# Minibinder design against the molybdopterin synthase sulfur carrier subunit

The target was a eukaryotic molybdopterin synthase sulfur carrier subunit.

Target sequence: MGDAADSGAAAGGGPARGGKRTVTVKVLYFARSREVSGRALETWRLEEGATTKDLEEKLVHKYEGLKELTGVCAWAVNEEYVDDSQVLADGDEVAIIPPISGG

Starting binder sequence: PSEEYIAIAAKIEEVEEKFQSYIAEGKFDKLPEHMSKENVQELLQDFRDYIENEGPSDEELRDPLVLLTFLLRLAEKQIAKAQ

Co-folded model of the target and the binder:
């Protein structure tokens, strides 16, 4: 059930825009990505409907050194390989996995 | 070597053993290219070379262990889906 308390938009006739729903995901960093971010794990809050591409853009914005890394990494959500269009859900575990071949 | 180093090294060997067992059973044949048996064998060899040539501390071994453990879990999930 959605939580509409405090949205503040119900009487105005427009959609309840103040109730932007967010999802929280865990991002796992390995190897070079862990070195660049300085951590093995980080919690990210995203807008509902955000994709792996949206997350990648936020990661690169926060950690510019990831720009050259995430494009060659494999991505997995909940231990499933995904592409850059996977919609993320609350509680998802997103792994940025270094290329195994070539180093 | 410390008790921690011995424990981490043992876990790495356990993970390697499981990878090799799955490979010998042909369970890597249908996995995504990122997790091909050739790529995994190269990764395991690179890690053994790292241990032998660089002599990492127990703390430096934690990152490889975490990665290898995650990759094993990922592979196991992909294997289960292919059945």
């Amino acid at each position: 059930m959605g939580d509409a308390a405090d949205s503040g938009a119900a009487a105005g006739g427009g959609p309840a825009r103040g109730g932007k729903r967010t999802v929280t995901v865990k991002v796992l960093y390995f190897a070079r990505s862990r070195e660049v971010s300085g951590r093995a794990l980080e919690t990210w809050r995203l807008e509902e409907g955000a994709t792996t591409k949206d997350l990648e853009e936020k990661l690169v914005h926060k950690y510019e050194g990831l720009k050259e890394l995430t494009g060659v990494c494999a991505w997995a959500v909940n231990e499933e390989y995904v592409d850059d269009s996977q919609v993320l859900a609350d509680g998802d575990e997103v792994a940025i996995i270094p290329p195994i071949s070539g180093g | 070597p410390s008790e921690e180093y011995i424990a981490i090294a043992a876990k790495i060997e356990e993970v390697e053993e499981k990878f090799q067992s799955y490979i010998a059973e042909g369970k890597f044949d249908k996995l995504p290219e990122h997790m091909s048996k050739e790529n995994v064998q190269e990764l395991l060899q690179d890690f053994r070379d790292y241990i032998e040539n660089e002599g990492p501390s127990d703390e430096e071994l934690r990152d490889p262990l975490v990665l290898l453990t995650f990759l094993l879990r990922l592979a196991e999930k992909q294997i289960a889906k292919a059945q």

All structures and binding outcomes described here came from computational prediction, and none was measured.

## Helix 3 and the supporting helices

The first mutant carried R73K in binder helix 3, where the arginine only grazed target E79. The swap was predicted to make the binder stickier toward the target, and this mutant became the reference for comparison. K73 packed against E79 and the pose shifted: binder D46 formed a salt bridge with target R34, despite nearing the like-charged E35, and binder F47 met target F30. Binder P32 and H34 gave up some contacts. The benefit may have come from this reseating as much as from the lysine itself.

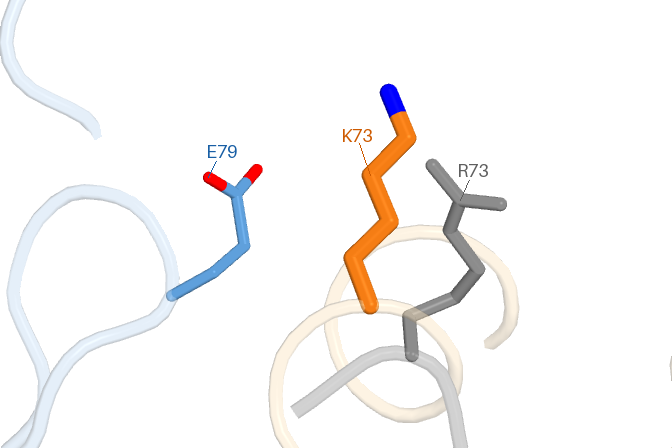
R73K beside target E79, with the old side chain in gray, the new one in orange and target residues in blue. These views use one predicted model apiece and draw its polar contacts as dashes; the discussion ignores those that don't recur across predictions.

L43F changed a helix 2 leucine that rested on target F30 and I100. The mutant showed essentially unchanged predicted binding and was not kept. F43 touched only I100, and the pose shifted again, restoring the P32 and H34 contacts while losing the new ones from D46 and F47. The two sets may have roughly offset each other.

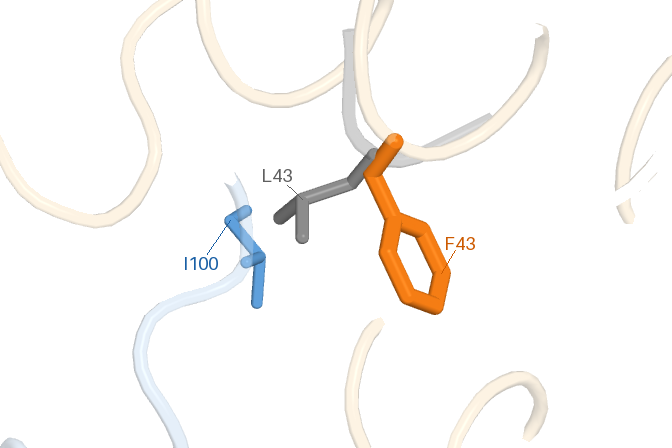
L43F near target I100, with the old binder laid onto the new pose.

F19L lay in helix 1, at a position without steady target contact. With this swap, the modelled interaction was favoured, and the mutant became the reference. L19 stayed off the target too, though binder V66 gained packing on target L41. An adjustment among the binder's helices could have been responsible, but the contacts gave no direct explanation.

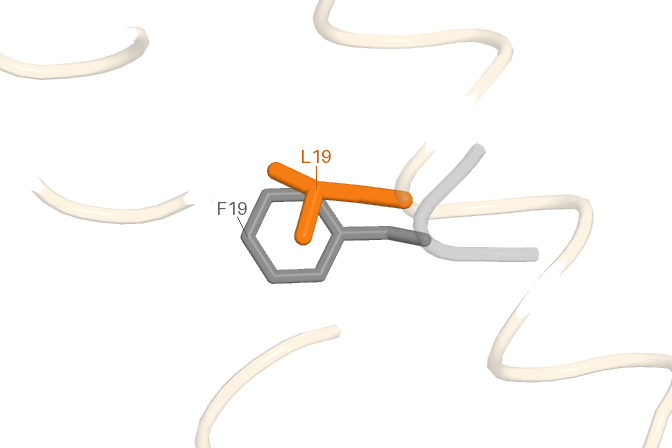
F19L, with no target residue close enough to be drawn.

Q78F replaced a helix 3 glutamine that lay against target Y81. Introduced into the reference, it compromised predicted affinity and was dropped. F78 still packed on Y81, and binder M35 now did so as well. Added contact therefore brought no benefit, perhaps because a rigid ring was too bulky here.

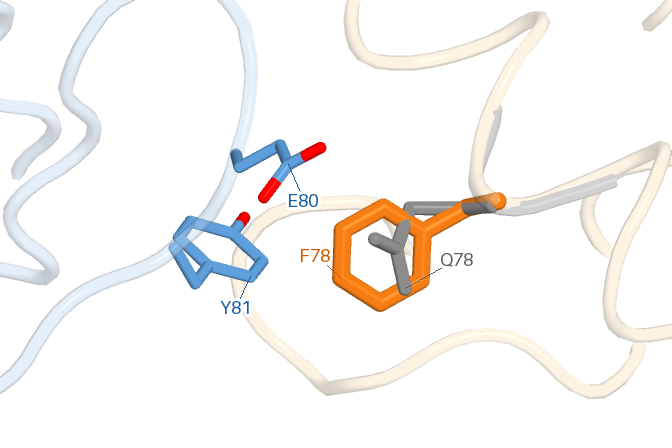
Q78F with target E80 and Y81.

## The target's strands and the I100 loop

F70N/L74R changed neighbouring turns of helix 3. Binder F70 had packed on target L28, A76, N78, E79, E93 and A95, and binder L74 on target A76, E79, E80 and Y81. The pair left the binder far less sticky in the prediction and was discarded. No reliable bound arrangement emerged. Polar side chains probably could not replace this hydrophobic packing, although the mutant did not separate the two swaps.

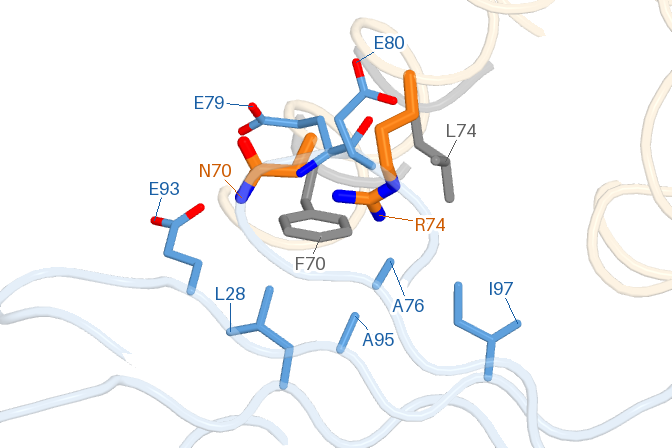
F70N/L74R laid onto the earlier design's pose, with target L28, A76, E79, E80, E93, A95 and I97.

N39E altered a helix 2 asparagine that packed on target I100 and hydrogen-bonded to its backbone. This mutant showed about the same predicted binding, so the reference stayed. E39 kept the packing without the hydrogen bond, suggesting that the bond was dispensable.

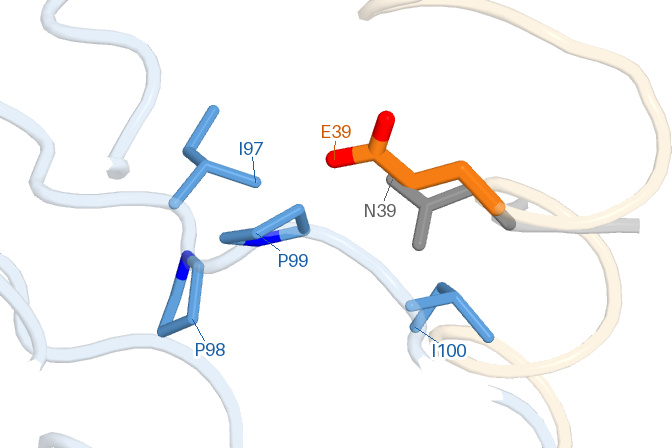
N39E beside target I97, P98, P99 and I100.

L67I exchanged one isomer for another in helix 3, where the leucine touched target L28, F30 and A40. Under this swap, the computed interaction was disfavoured, and it was not carried forward. I67 touched the same residues, while binder H34, N39 and E42 gained contacts at target P98 or S101. The contacts did not explain the decline. Isoleucine branches close to the backbone, which may have suited the helix or the local space poorly.

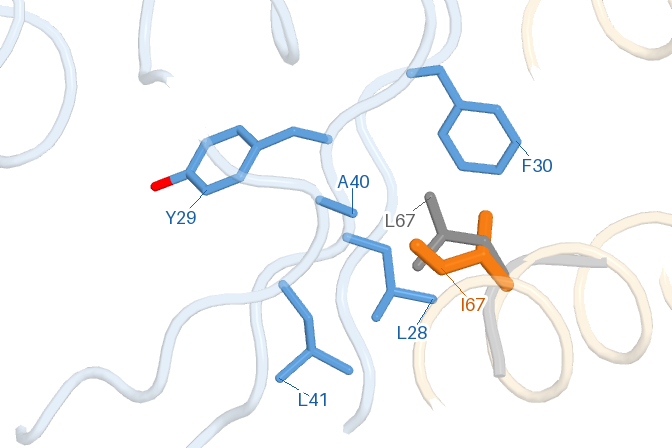
L67I with target L28, Y29, F30, A40 and L41.

F70Y/K81F added a hydroxyl to the binder ring that sat among target L28, A76, A95 and their neighbours, and replaced a lysine salt-bridged to target E80. Together the swaps severely compromised predicted affinity and were rejected. Y70 kept its packing and hydrogen-bonded to the backbone of target A76, N78, E79 and E93. F81 made no lasting contact, and binder L74 lost touch with E80. The missing salt bridge, the cost of burying a hydroxyl, or both could have outweighed the new bonds.

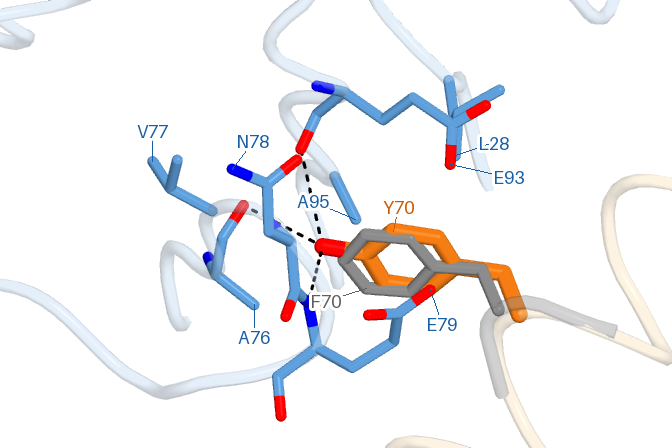
F70Y from the double mutant, with target L28, A76, V77, N78, E79, E93 and A95.

N39D/E54L changed the helix 2 asparagine bonded to target I100 and a glutamate in the same helix that just brushed target R34. The pair was predicted to make the binder much less sticky and was dropped. Neither new residue held a steady contact, and the pose shifted. Binder D46 lost its salt bridge to target R34, which paired with binder E16 instead. Since N39E had been tolerated, negative charge at 39 seemed an insufficient explanation. Aspartate's shorter reach or the swap at 54 may have been involved.

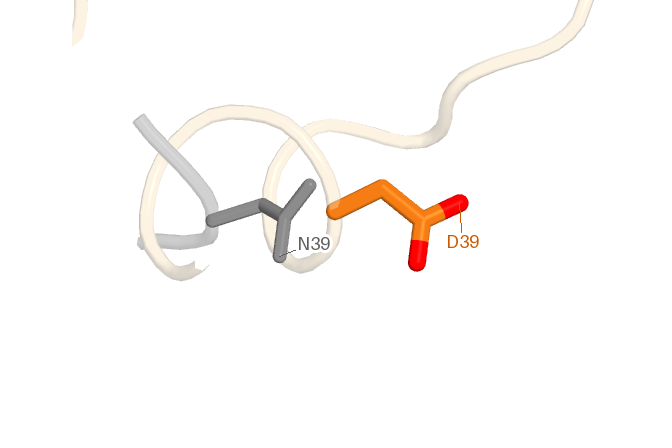
N39D from the double mutant, with the old binder laid onto the new pose and no target residue close enough to be drawn.

E3P/L67A combined a swap near the start of helix 1, where E3 had no steady target contact, with shortening of the leucine that touched target L28, F30 and A40. The mutant showed improved predicted binding and became the reference, carrying both swaps forward. P3 remained off the target, and A67 touched only F30. Binder H34 gained a hydrogen bond to the backbone of target A74 and packing on I97 and P98, while binder K77 lost its bond to target N78.

Alanine is small and favours helices, so it may have allowed a better fit where isoleucine had not. Proline can also suit a helix's first turn, and neither swap could be credited alone.

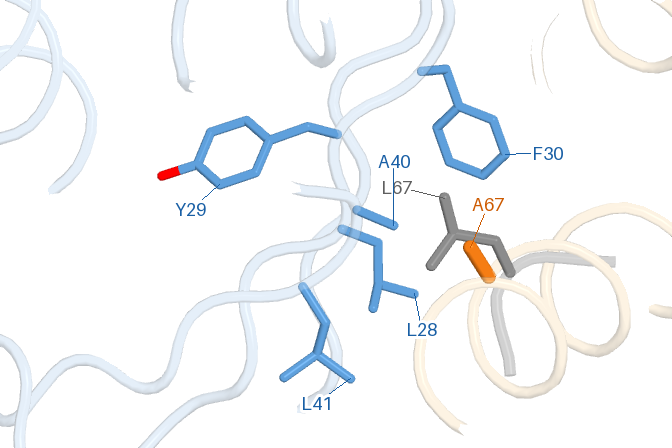
L67A from the double mutant, with target L28, Y29, F30, A40 and L41.

## Helix 2 and the surface around target F30

E38Q/D63V removed two negative charges from the binder. E38 in helix 2 had packed on target I100, and D63 in helix 3 on target L41. Under these swaps, the modelled interaction was strongly disfavoured, and the reference stayed. Both positions kept their packing, with Q38 adding a hydrogen bond to the backbone of target G103 and V63 reaching target A40. Elsewhere, binder N39 lost its bond to target I100, binder F70 left target V77, and binder L71 left target F30, though other packing appeared. The pair may have disturbed the seating of the helices, but the contacts did not single out a cause.

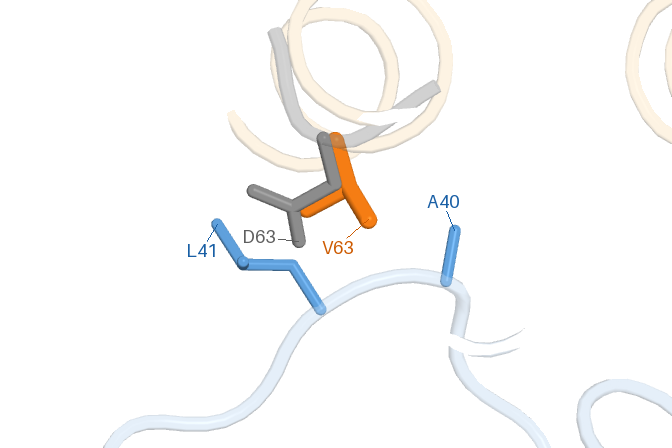
D63V from the double mutant, with target A40 and L41.

E38D shortened the binder glutamate lying on target I100 while keeping its charge. Introduced alone, it gave a predicted affinity that was about conserved, and it was not adopted. D38 scarcely reached I100, so close packing from this position appeared to matter little.

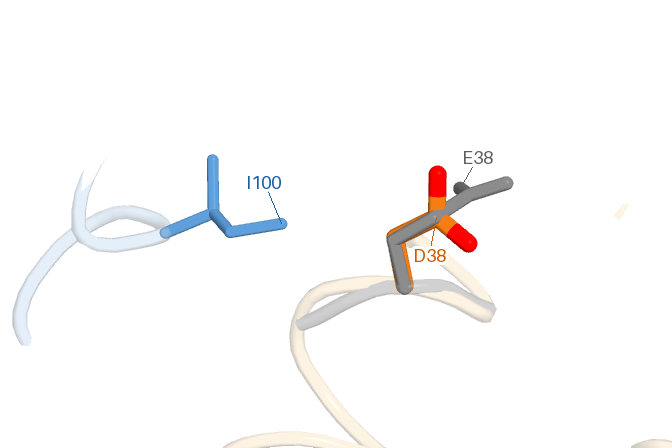
E38D beside target I100.

## The target's acidic loop

L74E put an acid in place of the helix 3 leucine that packed on target A76, E79, E80 and Y81. It rendered the binder far less sticky in the prediction and was discarded. The complex could no longer be modelled with confidence. A carboxylate would probably both spoil the hydrophobic packing and repel E79 and E80. The opposite charge had fared no better in F70N/L74R, consistent with a need for a nonpolar residue, although that mutant had a second swap.

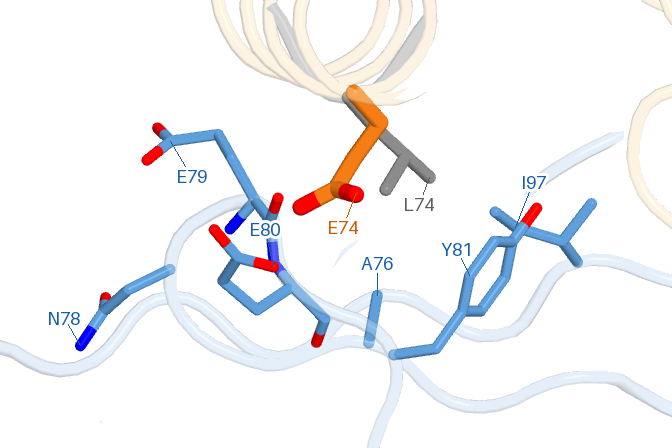
L74E laid onto the earlier design's pose, with target A76, N78, E79, E80, Y81 and I97.

## Side chains along helices 2 and 3

E42A trimmed a helix 2 glutamate that packed on target I100 and S101 and hydrogen-bonded to the serine's backbone and side chain. The mutant showed little change in predicted binding and was not kept. A42 had no stable target contact. Bonds to this probably flexible tail may have been worth little more than the bonds to water they replaced.

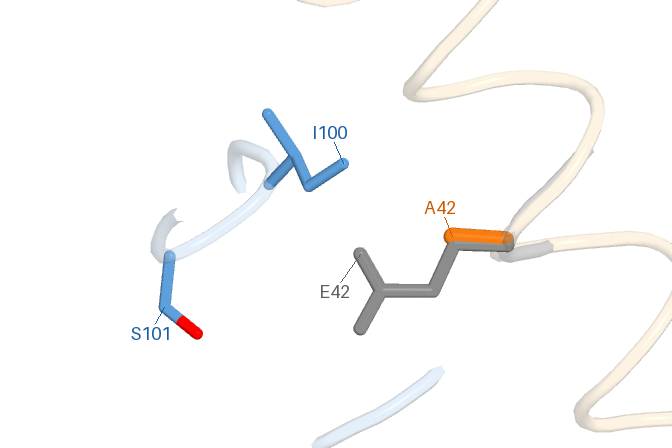
E42A with target I100 and S101.

L43Q made a helix 2 position polar. By this stage, its leucine only skimmed target F30, A31 and I97. The computed interaction was largely unaffected, and the reference stayed. Q43 packed on F30, while binder H34, N39 and D46 lost hydrogen bonds to the target backbone. Together with L43F, this suggested a position that accepted quite different side chains.

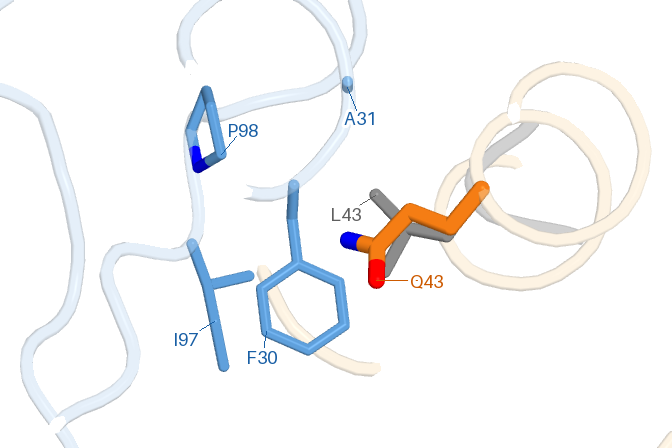
L43Q with target F30, A31, I97 and P98.

F70W enlarged the helix 3 ring that contacted target L28, A76, V77, N78, E79, E93 and A95. This swap sharply compromised predicted affinity and was rejected. W70 reached target F30 and I97 but left V77 and N78, and binder L74 lost its packing on target A76 and E80. The larger ring probably sat differently and pulled L74 out of place. Alongside the asparagine and tyrosine double mutants, this pointed to a site well matched to phenylalanine.

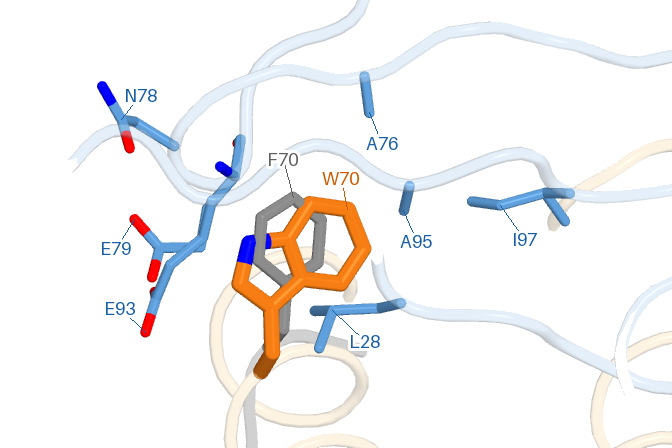
F70W with target L28, A76, N78, E79, E93, A95 and I97.

Q78G removed the helix 3 side chain that rested on target Y81. It left the binder about as sticky in the prediction and was not adopted. G78 made no steady contact, and binder E38, E42 and L74 each lost some packing. With Q78F, this suggested that position 78 contributed little and tolerated losing its side chain better than gaining a ring.

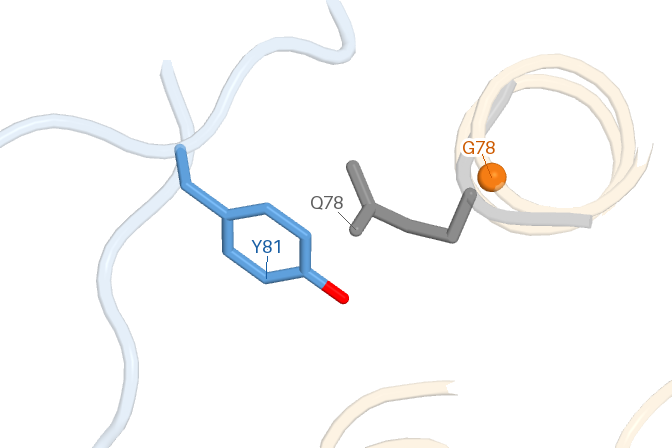
Q78G beside target Y81.

## The resulting design

The best design overall carried E3P/F19L/L67A/R73K. It was predicted to bind far better than the starting binder, and its interface was modelled with confidence.

Final binder sequence: PSPEYIAIAAKIEEVEEKLQSYIAEGKFDKLPEHMSKENVQELLQDFRDYIENEGPSDEELRDPLVALTFLLKLAEKQIAKAQ

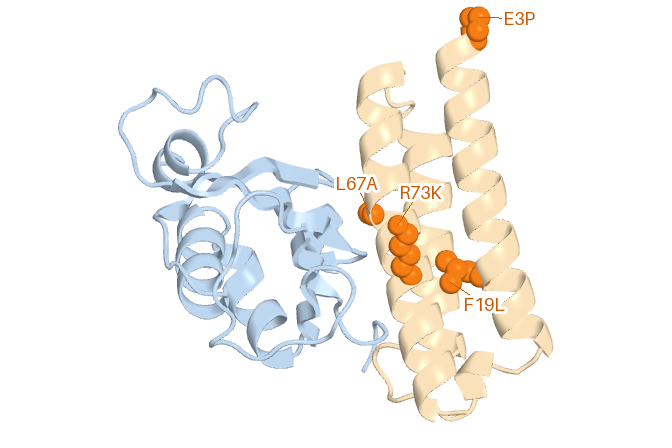
The whole final complex, with the target in pale blue, the binder in pale orange and side chains that differ from the start as orange spheres.

## What the target wanted from a binder

The predictions favoured a hydrophobic centre on binder helix 3: phenylalanine at 70 against target L28, A76 and A95, and leucine at 74 between target A76 and Y81. Beside it, binder K73, K77 and K81 complemented target E79 and E80. Of those lysines, only K73 was examined in isolation, and it was preferred to arginine. Alanine at 67, facing target F30, and proline at 3 were favoured as a pair, and leucine at 19 helped without touching the target.

Binder H34 bonded to the backbone of target V72 and A74, binder D46 paired with target R34, and binder F47 and L71 packed on target F30, though none of these was swapped. Binder positions 38, 39, 42, 43 and 78 each tolerated at least one single swap, with no predicted gain.

The predictions argued against tryptophan at 70, glutamate at 74, isoleucine at 67 and phenylalanine at 78. F70N/L74R, F70Y/K81F, N39D/E54L and E38Q/D63V were strongly disfavoured as pairs. Overall, they favoured preserving the fit of F70 and L74 over adding bulk or hydrogen bonds.